Reading a nanobody interface on a SIS domain protein, one replacement at a time

The surface covered here is a patch of helices and loops, with a single strand residue at its edge, on a SIS domain-containing protein from Marinospirillum. It mixes nonpolar side chains with many charged and polar ones, including several histidines. The binder is a nanobody, a single antibody domain that reaches its target mainly through three loops, CDR1, CDR2 and CDR3. Residues in both proteins are numbered sequentially along the chains shown.

Target sequence: MHLDLIKKELAAEQEALSQIAGQVNQDMEDFLATLMQCRGRIVICAQDQNREAGRKTFSALTQADTPCIFVYNDETFAPDVELVFPEDTLLLLSLEGDSDTHQHLLRFVHEQRCKLAAITSDPESPAAKVAHSHLTATSPATLGTLGYLLARAFNQARELKTSADQA
Starting nanobody sequence: QVQLQESGGGLVQPGGSLRLSCAASGSISNILVEGWYRQDPGKGRELVALINFDGTLRYAGSVKGRFTISRDNAKNTVYLEMSSLKPEDTAVYYCNALRLLPSGKFEEFWGQGTQVTVSS

In silico complex, binder last:
């Protein structure tokens, strides 16, 4: 009886992780490919409840000296700010994925032809539809796990490619 | 005011082919993405294929290599060429378009759906 909450929450996280595992296929490879094609910086976009997942992902990328920045405010993409550029690749971590929250980001993607890789909880969300590649995560914890794992896979892929190019 | 109309659904045997069409009635500007989703009764709607404003294509893993999305800009029509059809492809297929309005808001369009049935 005392453990019912813990058992329920643990089972929910196991299910969410199983959903991520089910995406370790061509969908995951396509997502990584979008990031690997980046010509500028990886711009990690995560605000409000998604911020911790963004911070975790950002930390993993910076540990491998990947050129990246962390953005936690949609106003950063407003046309007069000029902080993000078309050669950058946007990595959006947003369970909501709604167009009102990400209005400037989505406009920037469209008008500047910027590449967008998005992780949302709903493949029908506006961000998911506009993104060049998309993966699903259904909780704040699994959003952070997925972002972290993608960063580690990206770091490994970059290191292998850099070694091959210099050999 | 703008409406999407699907056509080309029907009954086909496993291994067969179908071509779905999605025609827009009226002028749509500033389209970000167009594509196809499908839904089995009692399940959520799932992505099948998308074509982005810059021509980038995206496919669900379950249909990659078998389905091809394309767009004819002159006819305002998006196509889904389906080949090597399987019973699990049976679903109602919906076309979808998302555009950016001058106000900065987004507008989404869905078709009525067309039934695709793959069975012996």
């Amino acid at each position: 009886m005392h453990l019912d909450l813990i058992k329920k929450e643990l089972a929910a996280e196991q299910e969410a992780l199983s959903q991520i595992a089910g995406q370790v296929n061509q969908d995951m490879e396509d997502f990584l490919a979008t990031l690997m094609q980046c010509r500028g910086r990886i711009v990690i976009c995560a605000q409000d409840q998604n911020r911790e997942a963004g911070r975790k992902t950002f930390s993993a990328l910076t540990q491998a000296d990947t050129p990246c920045i962390f953005v936690y405010n949609d106003e950063t993409f407003a046309p007069d700010v000029e902080l993000v550029f078309p050669e950058d690749t946007l990595l959006l971590l947003s369970l909501e994925g709604d167009s009102d929250t990400h209005q400037h980001l989505l406009r920037f993607v469209h008008e500047q032809r910027c590449k967008l890789a998005a992780i949302t909880s709903d493949p029908e969300s506006p961000a998911a539809k506009v993104a060049h590649s998309h993966l699903t995560a259904t909780s704040p914890a699994t959003l952070g796990t997925l972002g972290y794992l993608l960063a580690r896979a990206f770091n490994q892929a970059r290191e292998l490619k850099t070694s091959a190019d210099q050999a | 005011q703008v409406q999407l109309q699907e056509s080309g659904g029907g009954l086909v045997q496993p291994g067969g082919s179908l071509r779905l069409s999605c025609a827009a009635s009226g002028s749509i500007s500033n389209i970000l993405v167009e594509g196809w989703y499908r839904q089995d009764p009692g399940k959520g709607r799932e992505l099948v294929a998308l074509i982005n404003f810059d021509g980038t294509l995206r496919y669900a893993g379950s249909v990659k290599g078998r389905f091809t999305i394309s767009r004819d800009n002159a006819k305002n029509t998006v196509y889904l060429e389906m080949s090597s059809l399987k019973p699990e492809d049976t679903a109602v297929y919906y076309c979808n378009a998302l555009r950016l309005l001058p106000s900065g808001k987004f507008e989404e369009f869905w078709g009525q759906g067309t039934q695709v049935t793959v069975s012996s």

Every structure and outcome below is computed by a model; none has been measured in an assay.

In the starting design, CDR1 places L32 against the target's H110 and V130, and V33 against its K129. In CDR2, F53 lies against V109, H110 and R113, D54 forms a salt bridge with K115, and R58 hydrogen-bonds to the target backbone. In CDR3, F106 meets S99 and L106, while E108 pairs with K129. Each step below makes one or two replacements in the baseline, the best design so far.

The first step is R58H, in CDR2. R58 hydrogen-bonds through its side chain to the backbone of the target's A128 and A131. Against the baseline, the R58H variant loses on predicted affinity, by a wide margin, and the baseline stands. The model finds no reliable placement for H58, so there are no new contacts to read. A likely reason is that histidine is shorter than arginine and mostly uncharged at neutral pH.

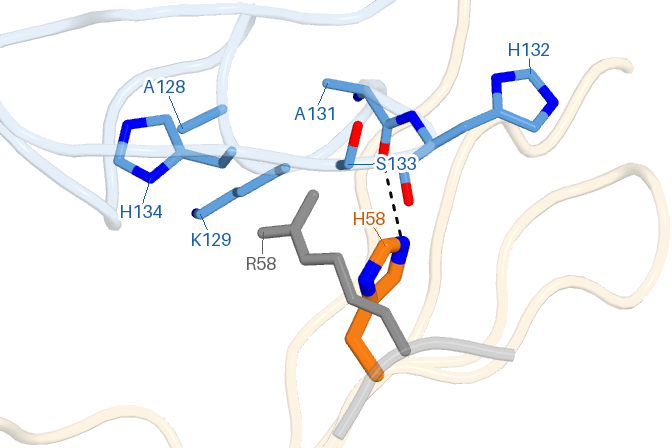
R58H near the target's A128, K129, A131 and H134, with the old side chain gray, the new one orange and the target's residues blue. Dashes in these pictures mark polar contacts in a single prediction; the discussion ignores those that don't recur across predictions.

Next comes V33Q, in CDR1, where V33 lies against the target's K129. Our calculations indicate that V33Q strongly disfavors complex formation with the target, so V33 stays. Q33 has no dependable modelled position. Glutamine is polar and valine is not, so the loss probably reflects a spot that suits a nonpolar side chain.

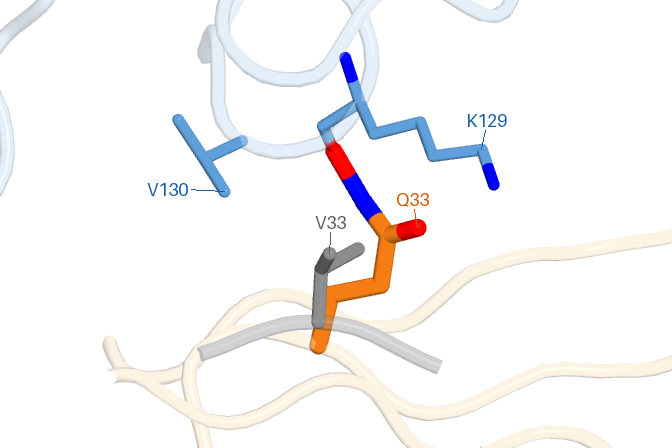
V33Q beside the target's K129 and V130.

The third step joins N30G in CDR1 with E108D in CDR3. N30 makes only a light contact with the target's H110, and E108 forms a salt bridge with K129. N30G/E108D in the binder: predicted to strengthen binding to the target, a plain gain that makes this the new baseline. G30 has no steady contact, while D108 keeps the salt bridge, as its negative charge allows. Elsewhere, V33 now also touches V130, R45 pairs with E124, and L98 meets K129, though L32 loses V130. The two replacements cannot be credited separately.

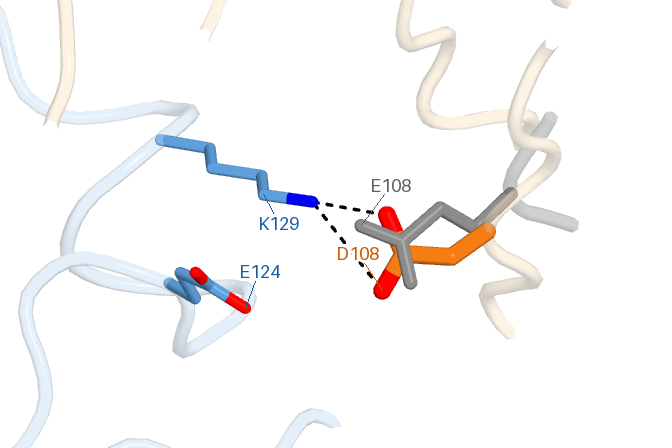
E108D facing the target's K129, with E124 nearby.

V33D/F106R changes CDR1 and CDR3 together. V33 rests on the target's K129 and V130; F106 rests on S99, L106 and R107. Against the baseline, the V33D/F106R variant loses heavily on predicted affinity and is dropped. Neither new side chain is placed with confidence. Both swaps put a charge where a nonpolar side chain sat, which probably costs favorable contact, but the pair does not show which one matters more.

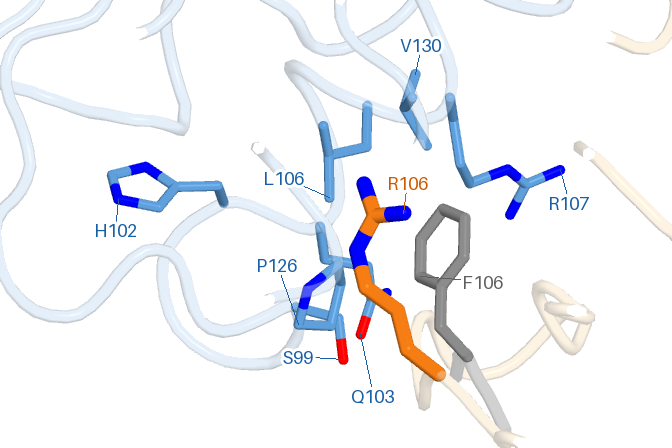
F106R laid onto the earlier design's pose, near the target's S99, L106 and R107.

R58P/L100M follows. R58 holds the backbone of the target's A128 and A131, and L100, in CDR3, lies against R107. Our calculations indicate that R58P/L100M strongly disfavors complex formation with the target; the baseline is unchanged. No trustworthy contacts remain for either residue. Proline has neither arginine's charge nor its hydrogen-bonding side chain, a probable part of the loss, but the share due to L100M is unknown.

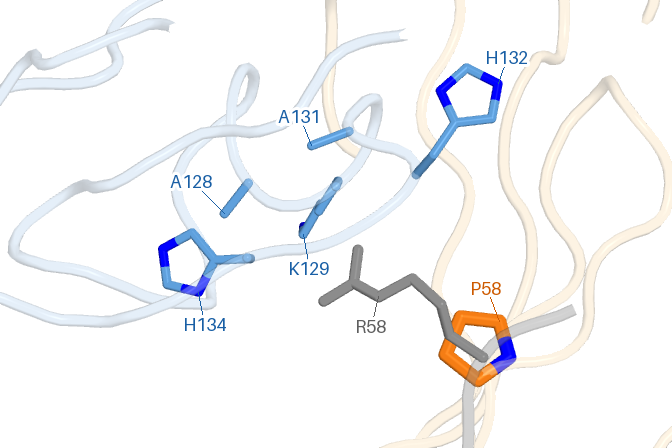
R58P near the target's A128, K129, A131 and H134.

The next step, G104N/F106L, stays within CDR3. G104 lightly touches the target's Q103 and R107, while F106 contacts S99, L106 and R107. G104N/F106L in the binder: predicted to strengthen binding to the target, again a plain gain, and both replacements are carried forward. N104 settles against Q103, and L106 keeps S99 and the target's L106 but gives up R107. D54 gains a salt bridge with R113, while those from R45 to E124 and from K64 to D30 disappear. Asparagine offers a side chain where glycine has none, which may help, but the pair shares the credit.

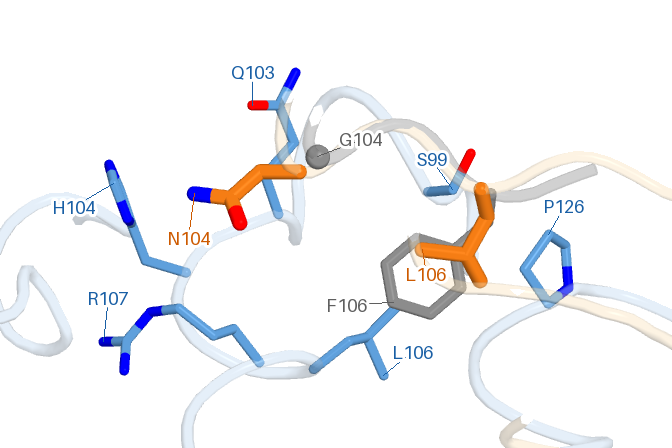
G104N and F106L near the target's S99, Q103, L106 and R107.

L32F/L106F puts phenylalanine at two positions, returning 106 to its original residue. L32 touches the target's H110 and V130; the binder's L106 touches S99 and the target's L106. Against the baseline, the L32F/L106F variant loses on predicted affinity by a large margin, so both leucines stay. F32 keeps H110 but not V130, and F106 keeps both of its partners. The bulkier ring may fit less well at 32, though D54 also loses its salt bridge with R113, and the two effects cannot be separated.

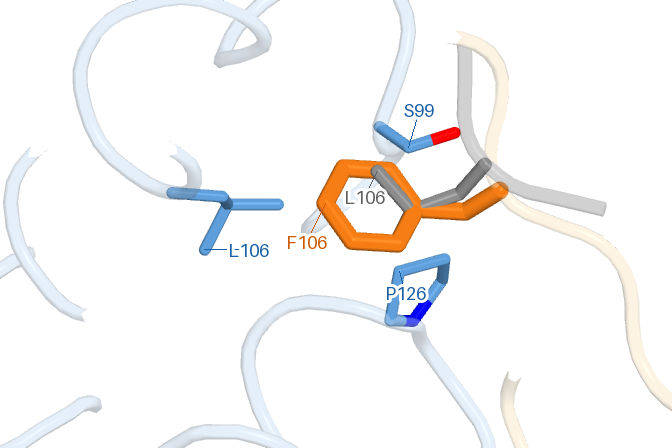
L106F in the binder near the target's S99, L106 and P126.

L50M/N52Q alters two CDR2 residues. L50 lies against the target's K129, and the side chain of N52 hydrogen-bonds to the backbone of V130. Our calculations indicate that L50M/N52Q strongly disfavors complex formation with the target, and it is not kept. Neither residue has a reliable new position. Glutamine carries the same amide as asparagine on a longer chain, so length may matter here, but L50M could equally be responsible.

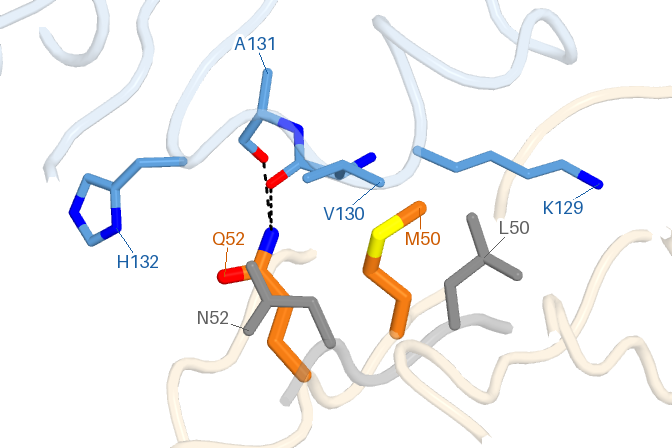
L50M and N52Q near the target's K129, V130, A131 and H132.

T56N is a single replacement in CDR2, where T56 lies against the target's H132. T56N in the binder: predicted to strengthen binding to the target, plainly, so N56 joins the baseline. It keeps the contact with H132 and adds a side-chain hydrogen bond to that residue's backbone. The added polar contact is the likely source of the gain.

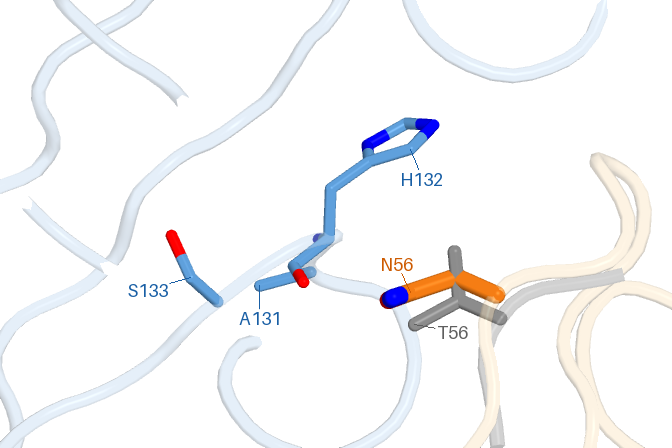
T56N beside the target's A131, H132 and S133.

F53S/D54R changes neighboring CDR2 residues. F53 covers the target's V109, H110, R113 and H132. D54 forms salt bridges with R113 and K115, and also hydrogen-bonds to H132. Against the baseline, the F53S/D54R variant loses on predicted affinity by a wide margin and is set aside. The model gives neither residue a confident location. Arginine at 54 would bring positive charge toward R113 and K115, a probable source of repulsion, while serine offers much less nonpolar surface than phenylalanine.

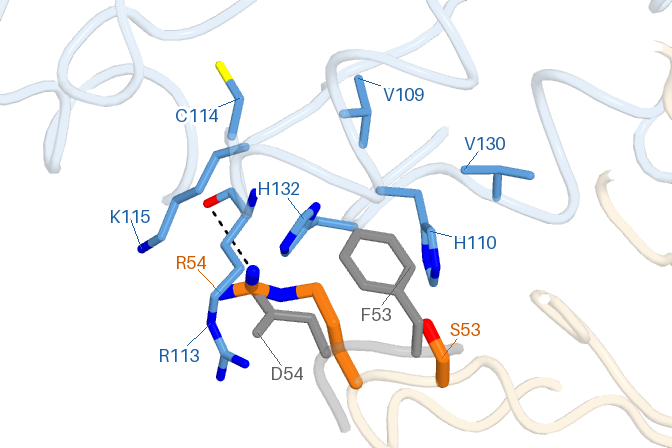
F53S and D54R near the target's V109, H110, R113, K115 and H132.

L101F is made alone in CDR3, where L101 has no steady target contact. Our calculations indicate that L101F is neutral toward complex formation with the target, and the baseline keeps leucine. The backbone of F101 gains a hydrogen bond to R107, while the binder's L106 loses its contact with the target's L106. The new side chain itself gains no listed contact, which fits the small effect.

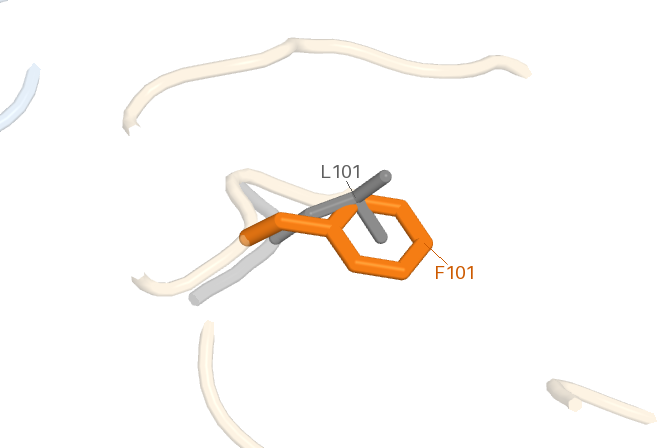
L101F in the binder, with no target residue close enough to be drawn.

I31A/L32A trims two CDR1 side chains. I31 lightly touches the target's H110, and L32 lies against H110 and V130. I31A/L32A in the binder: predicted to weaken binding to the target severely, so neither is retained. A31 still touches H110 lightly, but A32 has only slight contact with H110 and V130. The salt bridge between D108 and K129 also disappears, despite new contacts from L98 and L100. Alanine's smaller nonpolar surface is a likely factor.

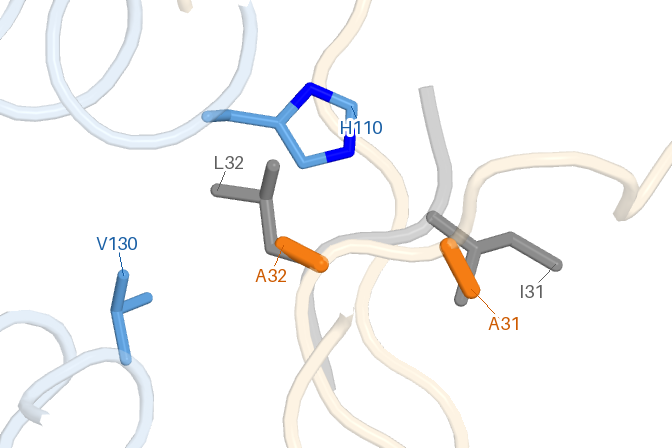
I31A and L32A near the target's H110 and V130.

N56A/L100I pairs CDR2 with CDR3. N56 touches the target's H132 and hydrogen-bonds to its backbone; L100 lies against R107. Against the baseline, the N56A/L100I variant wins on predicted affinity, a plain gain, and becomes the new baseline. A56 keeps H132 without the hydrogen bond, and I100 keeps R107. Y37 gains a hydrogen bond to K129, and K64 a salt bridge with D27. These may offset the lost bond, but the contacts do not settle which replacement helps.

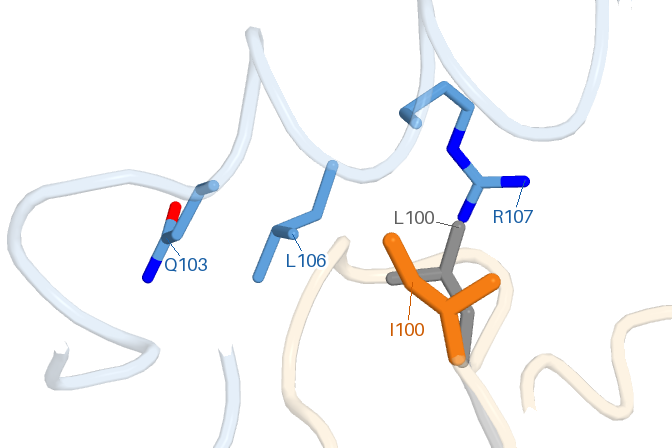
L100I near the target's Q103, L106 and R107.

R58H/L106A revisits 58 in this new setting. R58 now hydrogen-bonds to the backbone of the target's P123 and A128 and to H134, which it also touches; the binder's L106 meets S99 and L106. Our calculations indicate that R58H/L106A strongly disfavors complex formation with the target, and the baseline holds. H58 only grazes H134, and A106 only grazes S99. Both new side chains are smaller, which probably explains the thinner contact.

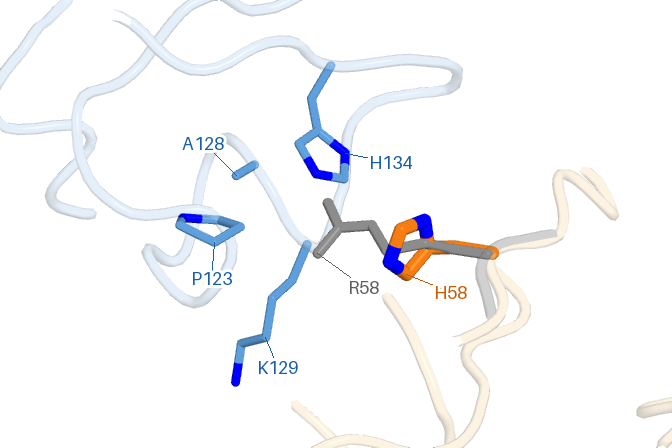
R58H near the target's P123, A128, K129 and H134.

K105T acts alone in CDR3, where K105 sits loosely near the target's D100 and Q103. K105T in the binder: predicted to leave binding to the target about as it is, so lysine remains. T105 keeps a slight contact with Q103 only, and R58 loses its hydrogen bond to H134. Since K105 contributes little contact in this baseline, its loss plausibly costs little.

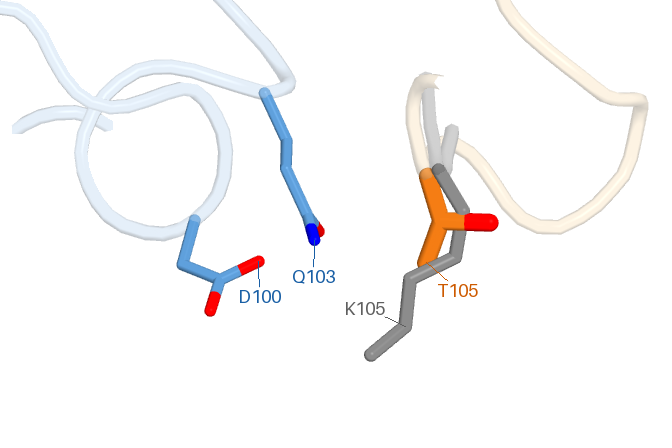
K105T near the target's D100 and Q103.

R58N/N104D combines CDR2 and CDR3. R58 has the hydrogen bonds to P123, A128 and H134 just described, while N104 touches the target's Q103 and R107 and hydrogen-bonds to R107. Against the baseline, the R58N/N104D variant loses on predicted affinity, plainly, and is not carried forward. D104 gains a salt bridge with R107, as opposite charges allow, but N58 has no steady contact and Y37 loses K129. The new salt bridge apparently does not make up for the losses.

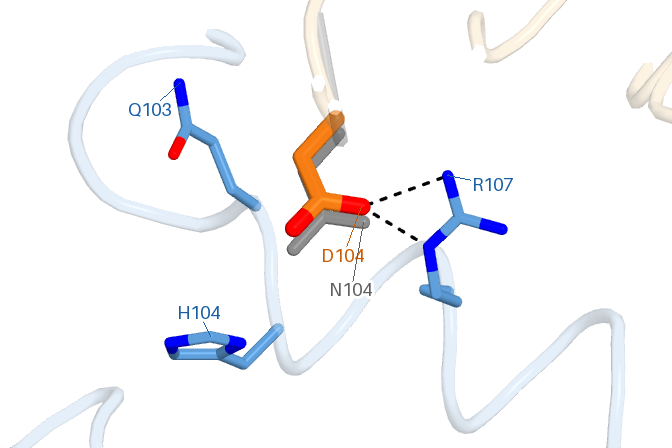
N104D near the target's Q103, H104 and R107.

V33H/R58G changes CDR1 and CDR2. V33 lies against the target's K129, and R58 keeps its bonds to P123, A128 and H134. Our calculations indicate that V33H/R58G strongly disfavors complex formation with the target; the baseline stays. No dependable contacts can be read for either residue. Glycine has no side chain to replace arginine's bonds, a likely contributor, though V33H may add to the loss.

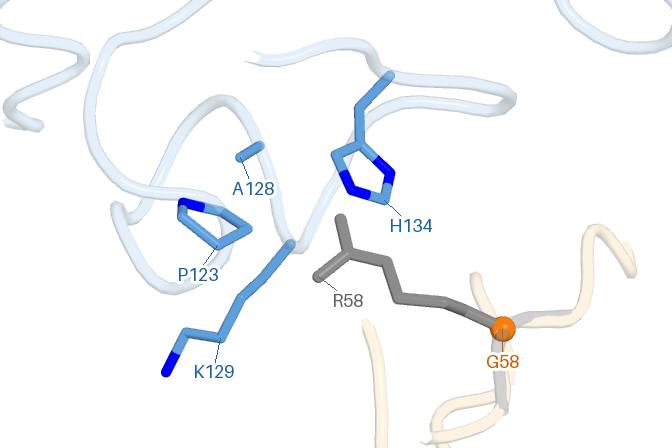
R58G laid onto the earlier design's pose, near the target's P123, A128, K129 and H134.

D54H/R58V alters two CDR2 residues. D54 bridges to the target's R113 and K115 and also bonds to H132, while R58 holds P123, A128 and H134. D54H/R58V in the binder: predicted to weaken binding to the target greatly, and it is rejected. H54 keeps H132 and hydrogen-bonds to the backbone of V130, but both salt bridges are gone, as expected without aspartate's negative charge. V58 has no steady contact. New hydrogen bonds from N52 do not rescue the design.

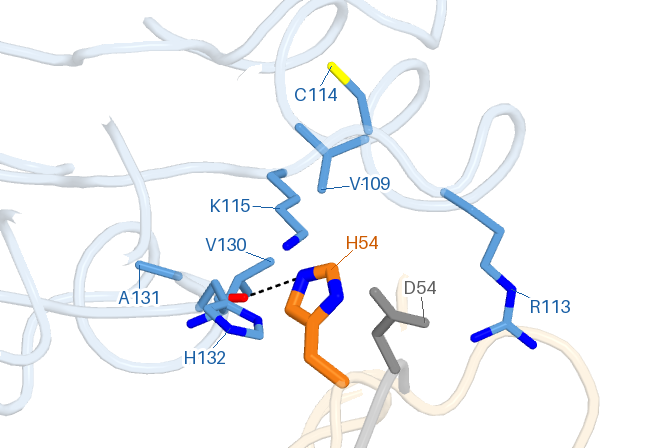
D54H near the target's R113, K115, V130 and H132.

The overall best is therefore the baseline set by N56A/L100I. It differs from the start by N30G, T56A, L100I, G104N, F106L and E108D, and is predicted to bind far better than the start.

Final nanobody sequence: QVQLQESGGGLVQPGGSLRLSCAASGSISGILVEGWYRQDPGKGRELVALINFDGALRYAGSVKGRFTISRDNAKNTVYLEMSSLKPEDTAVYYCNALRILPSNKLEDFWGQGTQVTVSS

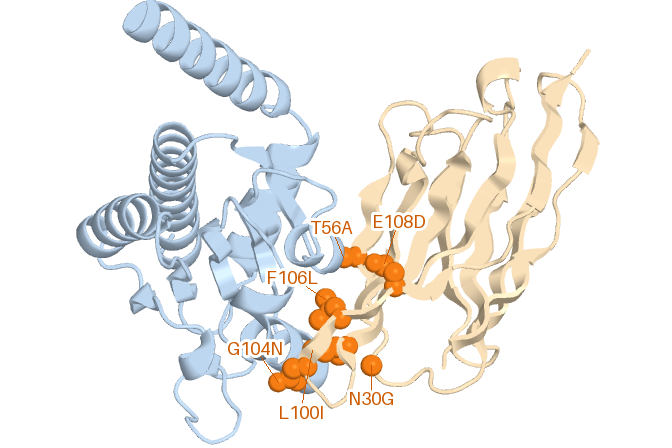
The whole final complex, with the target pale blue, the binder pale orange and the side chains that differ from the start shown as orange spheres.

What does this target want from a binder? The predictions most consistently favor arginine at 58, where a long, charged side chain can hydrogen-bond to the target's backbone near P123 and A128 and to H134. Every replacement tried there loses, and R58H does so even alone. At 54 they favor a negative charge facing R113 and K115; both losing replacements there came with a second change, so the evidence is less direct.

Nonpolar side chains suit the middle of the interface. Valine at 33 is favored beside K129, with V33Q the clearest warning against polarity. Leucine at 32 is favored against H110 and V130, and leucine at 106 against S99 and L106, though the alternatives at both were tried only in pairs. F53, L50 and N52 also look worth keeping, with the same caution.

Some positions are more forgiving. At 56, asparagine improves on threonine, yet alanine is accepted in a pair that improves further, so a hydrogen bond there is not essential. At 100, isoleucine is compatible with a gain. At 104, asparagine arrives with a gain, while aspartate is tested only alongside the loss of R58. At 108, aspartate preserves the salt bridge with K129. Positions 101 and 105 tolerate the single replacements tried.

The predictions therefore favor keeping R58, D54 and the nonpolar contacts around them, and exploring the CDR3 edge more freely. They advise against positive charge at 54, polar or charged residues at 33, and trading R58 for a gain elsewhere.